The target is a bacterial DUF1573 domain-containing protein.

Target sequence: MKRMMFLMLLAFTFTVVSAKKYPVIKFEKTVIDFGTFSQDEPVQKAIFKFTNVGDSKLVINYVHTSCGCTVAEYTKDFISPGGTGQIVVTYNGSGKMPGEFKRYVQVFTNCKDELSRIFIKGYMSAAKKE

Starting nanobody, numbered sequentially along the chain: EVQLVESGGGLVQTGDSLRLSCAASGSIPGVEASAWFRQAPGKQRELVARVSDDGSTEYADFAKVRFTISRDTAKQTVYLQMSSLRPEDTAVYYCAVFVEPGAYWGQGTQVTVSS

Modelled complex:
């Protein structure tokens, strides 16, 4: 009886493995449509609001736009879990062909999947004569 | 599979110059921009300089005077000329080439600037 009780008190060893914590960027919208606008008013802005729904601080490292017609401004500071930020995308249709367009914006972050894509689109009607 | 290979890093002293090179192992169609990024210990990766396919450039504030990005499209090579190096420039420097839908990244080259 005492020997069996002593053997039953052998401790189980276990290894604690900590999982790496990542931020997670969640956009309210990933596509913003300007609708129809005239080339007489060629500058259009879209605001892409997002929340860090992950477990660590979020940073936007860089935002790449596919052409000089598209410029992005973004939250530079880190965003704590539950915090919010934004990316402001400006499209300038001056010197572009009238018609339908869709432009992607590549968002590079410290998330586990480092690349997120957001889009602007619209239809620019031709400028009226003089 | 196309790879980007950085070279030209190393250990230098404050005030020294270095030229970083980034060569592609093959043809990359549809290049929109080429860039250099850096990541210092305990810091996030940050843009150093970018050159777009139309030749326009963008520099981080710390790089505007001291660094020059250039590209040789015939050799598919992008360069970063760094001058007046400071200890705070110590980082791993990464080459990037932007295309649709993403980017190619190099493995990085270490630059260490001693006092």
């Amino acid at each position: 009886m005492k020997r069996m009780m002593f053997l039953m008190l052998l401790a189980f060893t276990f290894t604690v493995v900590s999982a790496k914590k990542y931020p997670v960027i969640k956009f309210e919208k990933t596509v913003i449509d300007f609708g129809t606008f005239s080339q007489d008013e060629p500058v259009q802005k879209a605001i892409f609001k997002f929340t860090n729904v992950g477990d660590s601080k979020l940073v936007i490292n860089y935002v790449h736009t596919s052409c000089g017609c598209t410029v992005a401004e973004y939250t530079k500071d880190f965003i704590s879990p539950g915090g919010t930020g934004q990316i402001v995308v400006t499209y300038n249709g001056s010197g572009k062909m009238p018609g339908e367009f869709k432009r992607y914006v590549q968002v590079f972050t410290n998330c586990k999947d480092e690349l997120s894509r957001i889009f602007i689109k619209g239809y620019m009607s031709a400028a009226k004569k003089e | 599979e196309v790879q980007l290979v950085e070279s030209g890093g190393g250990l230098v002293q404050t005030g020294d110059s270095l030229r970083l090179s980034c060569a592609a192992s093959g043809s990359i169609p549809g290049v929109e921009a080429s860039a250099w990024f850096r990541q210092a210990p305990g810091k996030q990766r940050e843009l150093v300089a970018r050159v777009s396919d139309d030749g326009s450039t963008e520099y981080a504030d710390f790089a505007k005077v001291r660094f020059t990005i250039s590209r040789d499209t015939a050799k598919q090579t992008v360069y970063l000329q760094m001058s007046s190096l400071r200890p705070e420039d110590t980082a791993v420097y990464y080459c990037a080439v932007f295309v649709e839908p993403g980017a190619y990244w190099g493995q990085g080259t270490q630059v260490t600037v001693s006092s």

All structures and effects on binding here are computed, not measured.

The first mutant, P101V, replaces a CDR3 proline whose backbone hydrogen-bonds to the target's Gln106. Binding is predicted to improve, and Val101 is kept. Its backbone bonds to the target's Arg117, while the binder's Glu100 trades a salt bridge with Arg117 for backbone bonds to Gln106 and Arg117. Removing the proline ring probably lets the loop fit better against these strand residues.

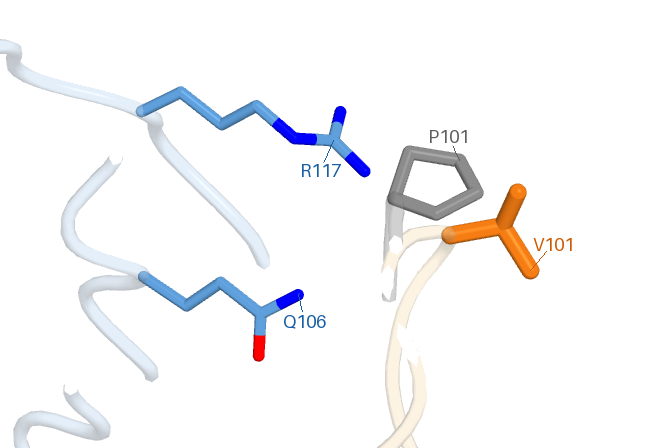
P101V near the target's Gln106 and Arg117, with the old side chain gray, the new one orange and target residues blue. Throughout, dashed lines are the polar contacts of just the one model drawn; the text counts only contacts that most of the models share.

F98L changes a CDR3 phenylalanine that rests against the target's Tyr62, His64 and Phe108. With this replacement, the binder is expected to grip far more loosely than the best design so far. No reliable pose emerges, perhaps because leucine lacks the broad, flat face that suits this aromatic patch.

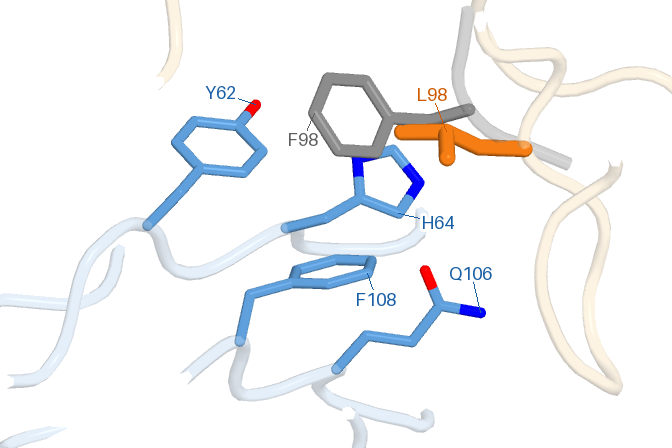
F98L with the target's Tyr62, His64, Gln106 and Phe108.

In CDR1, E32R replaces a glutamate that hydrogen-bonds to the target's His64 and Tyr104 and lies against Ser66 and Tyr104. The mutant is predicted to fall far short of the best design so far. Its placement on the target is uncertain. Arginine may be too long here, and it cannot accept hydrogen bonds as glutamate does.

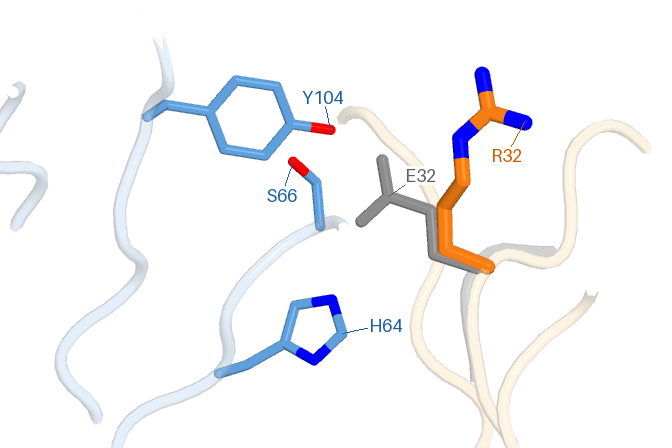
E32R laid onto the earlier pose, beside the target's His64, Ser66 and Tyr104.

E32H replaces the same glutamate, the partner of the target's His64, Ser66 and Tyr104. Swapping in histidine gives a stronger predicted binder and is carried forward. His32 hydrogen-bonds to the target's His64 and Gln106 and packs against His64, likely helped by a compact ring that can both donate and accept. The pose also shifts: the binder's Ala33 meets Tyr62, its Phe37 moves from Tyr62 to Asn61, and its Arg50 loses a hydrogen bond to Tyr62.

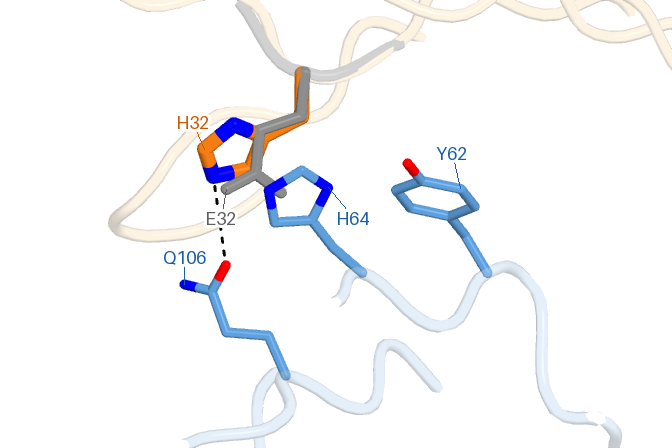
E32H with the target's Tyr62, His64 and Gln106, the old binder laid onto the new pose.

R50L changes that CDR2 arginine, which now leans on the target's Tyr62 close to the positively charged Lys76. Modelled binding improves, and Leu50 stays. Leucine keeps the Tyr62 contact, so the gain plausibly comes from removing charge repulsion while retaining a hydrophobic surface for the ring.

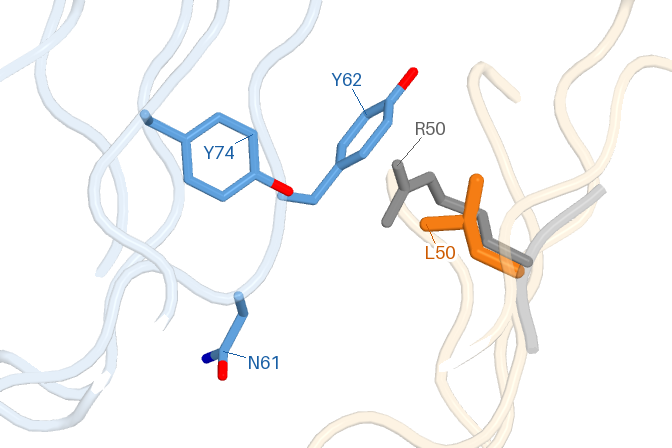
R50L with the target's Asn61, Tyr62 and Tyr74.

L50A shortens the leucine lying against the target's Tyr62. Once it is made, the predicted grip is looser than that of the best design so far. Ala50 still touches Tyr62 and the binder's Ser52 gains a hydrogen bond to it, but the binder's Trp105 loses its bond to the target's Glu114. A methyl group probably covers too little of the tyrosine.

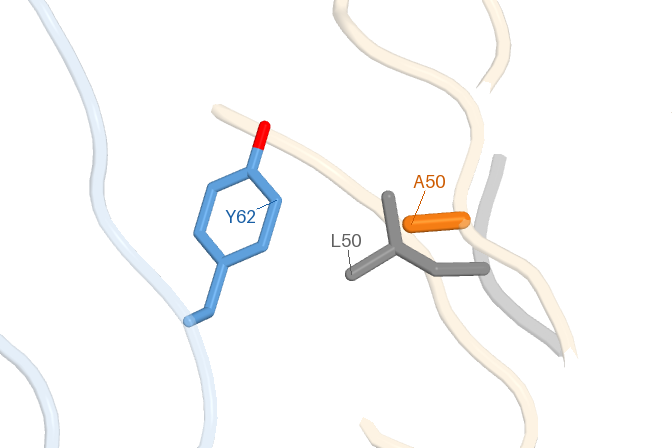
L50A beside the target's Tyr62.

P29S replaces a CDR1 proline with no lasting target contact. The mutant roughly matches the best design so far in predicted binding and is not kept. Serine makes no stable contact either, which suggests that this position lies outside the interface.

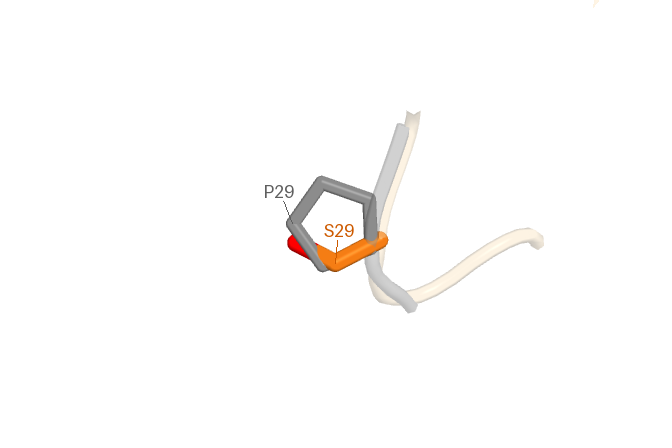
P29S, with no target residue close enough to be drawn.

V99T and G102S come together in CDR3, where Val99 grazes the target's Gln106 and Phe108, and Gly102 grazes Phe108 and Leu115. Swapping in the pair is expected to strengthen binding, and both are carried forward. The new residues remain marginal contacts, but the binder's Ala103 now settles against Phe108. A small change in loop shape may be responsible, though neither replacement can be credited alone.

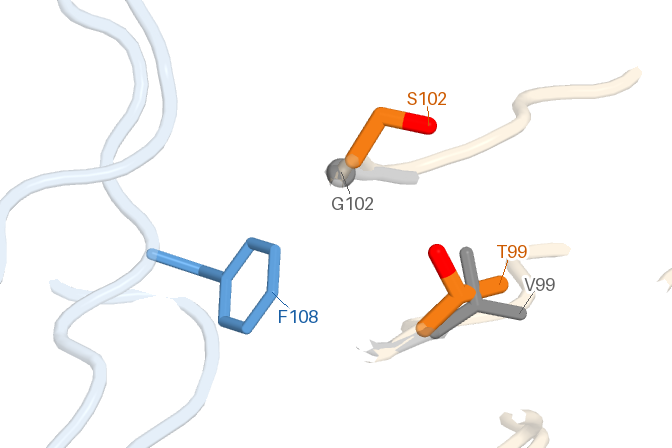
V99T and G102S near the target's Phe108.

S52G and F98Y are also paired. Ser52 in CDR2 only brushes the target's Tyr62, while Phe98 now sits against Asn61, Tyr62 and Phe108. Predicted binding suffers greatly, and no dependable pose is found. The added hydroxyl may crowd the aromatic patch, or glycine may loosen CDR2; this mutant cannot separate the two.

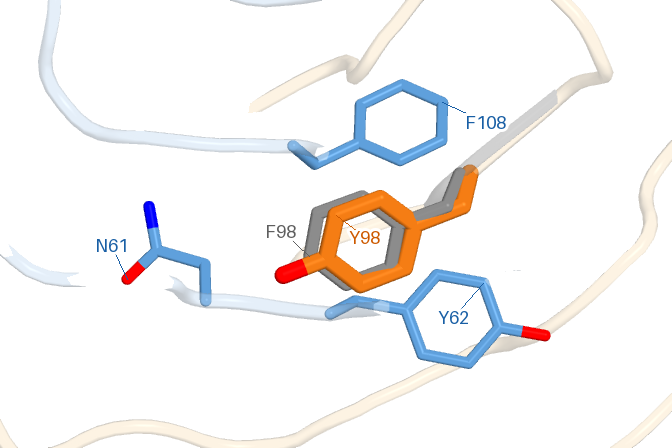
F98Y laid onto the earlier pose, with the target's Asn61, Tyr62 and Phe108.

L50G removes the side chain that covers the target's Tyr62. The binder is then expected to hold far more loosely than the best design so far. Gly50 has no consistent target contact, and the binder's Phe98 loses touch with Asn61. Together with the milder loss for alanine, this suggests that position 50 needs enough bulk to support the packing around it.

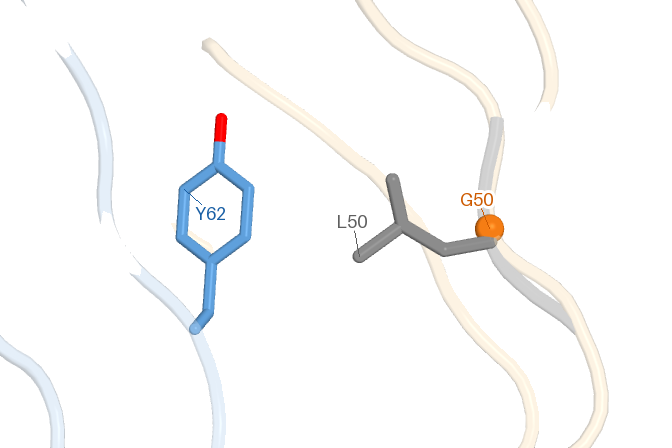
L50G beside the target's Tyr62.

T99A trims the CDR3 threonine that skims the target's Gln106 and Phe108. In the prediction it performs about as well as the best design so far, which retains Thr99. Alanine skims the same residues, while the binder's His32 gains contact with Phe108 and its Gln44 loses contact with Lys57. The threonine hydroxyl appears dispensable.

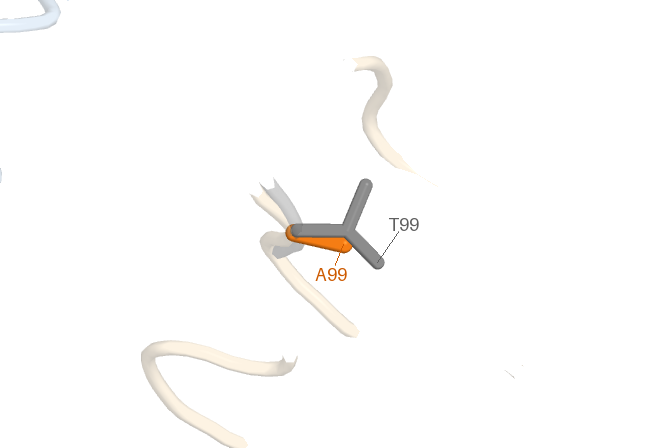
T99A, with no target residue near enough to be drawn.

E100L replaces a CDR3 glutamate that packs against and hydrogen-bonds to the target's Tyr104, while its backbone bonds to Gln106 and Arg117. Swapping in leucine leaves a much weaker predicted binder. The backbone bonds survive but the Tyr104 contacts vanish, so the glutamate side chain seems to matter in its own right. Leucine has no group that can bond to a tyrosine hydroxyl.

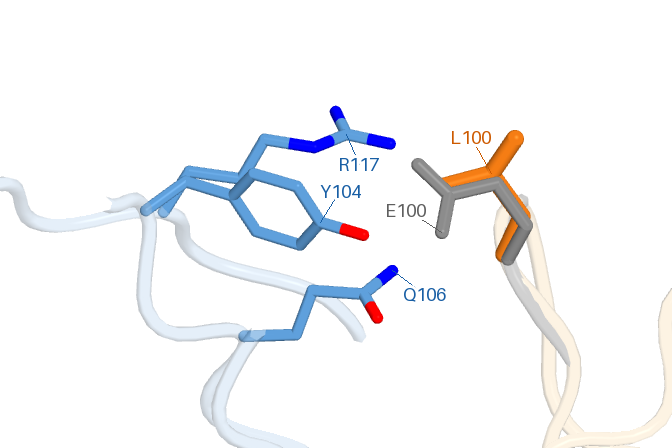
E100L with the target's Tyr104, Gln106 and Arg117.

F98L is tried again, now with Phe98 resting on the target's Asn61, Tyr62 and Phe108. Computed binding suffers heavily, and again there is no trustworthy pose. The aromatic ring appears to be needed both before and after the shift in pose.

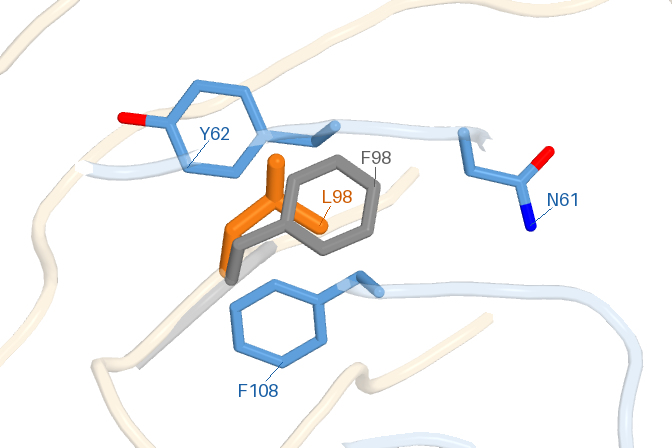
F98L laid onto the earlier pose, with the target's Asn61, Tyr62 and Phe108.

L50F puts a ring in place of the leucine against the target's Tyr62. With it, the binder is predicted to grip more loosely than the best design so far. Phe50 still packs on Tyr62, so the contacts do not explain the loss. The larger, stiffer side chain may simply fit less well.

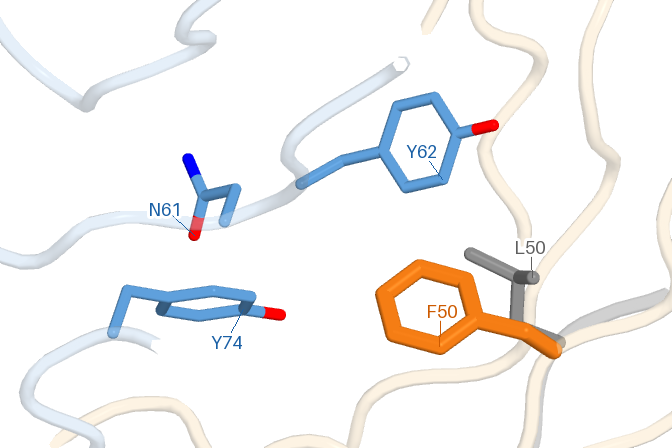
L50F with the target's Asn61, Tyr62 and Tyr74.

T99I enlarges the threonine at the edge of the target's Gln106 and Phe108. The mutant is predicted to underperform the best design so far. Isoleucine touches the same residues just as lightly, leaving the cause unclear. Since alanine is tolerated, extra bulk may disturb the loop.

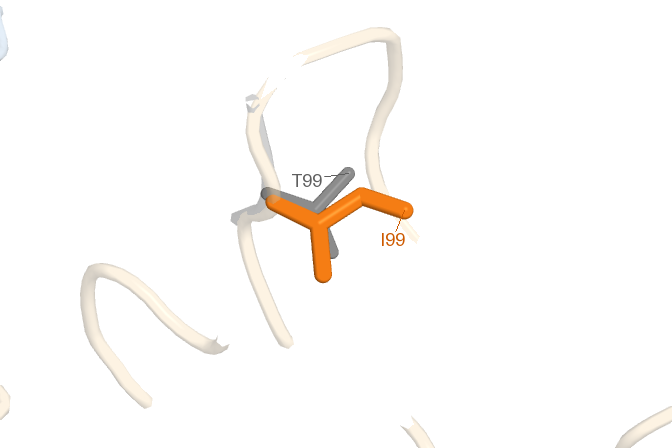
T99I, with no target residue within drawing range.

The best design overall carries E32H, R50L, V99T, P101V and G102S. It is predicted to bind far better than the starting nanobody, with a confidently modelled interface.

Final sequence: EVQLVESGGGLVQTGDSLRLSCAASGSIPGVHASAWFRQAPGKQRELVALVSDDGSTEYADFAKVRFTISRDTAKQTVYLQMSSLRPEDTAVYYCAVFTEVSAYWGQGTQVTVSS

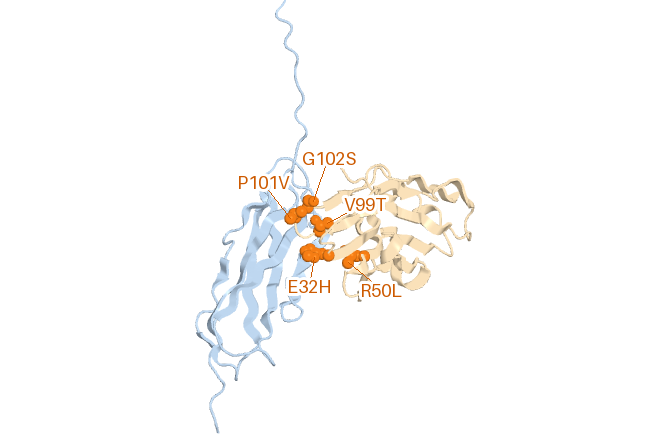
The final complex, with the target pale blue, the binder pale orange and side chains that differ from the start as orange spheres.

The predictions favor a binder that covers the target's aromatic strand surface and hydrogen-bonds to the polar groups alongside it. On the binder, that means phenylalanine at 98 against Asn61, Tyr62 and Phe108, and a medium-sized, uncharged hydrophobic residue such as leucine at 50 against Tyr62. Histidine suits position 32, bonding to His64 and Gln106, and glutamate suits 100, bonding to Tyr104 while its backbone engages Gln106 and Arg117. Around that glutamate, CDR3 does best with valine rather than proline at 101 and a small residue at 99, accompanied by Ser102. Other modelled contacts, not tested by replacement, include the binder's Glu58 salt bridge to Lys76 and its Trp105 hydrogen bond to Glu114.

The predictions disfavor arginine at 32, a positive charge at 50 near the target's Lys76, and glycine, alanine or phenylalanine in place of Leu50. They also disfavor leucine at 98 or 100, isoleucine at 99, and the combination of Gly52 with Tyr98.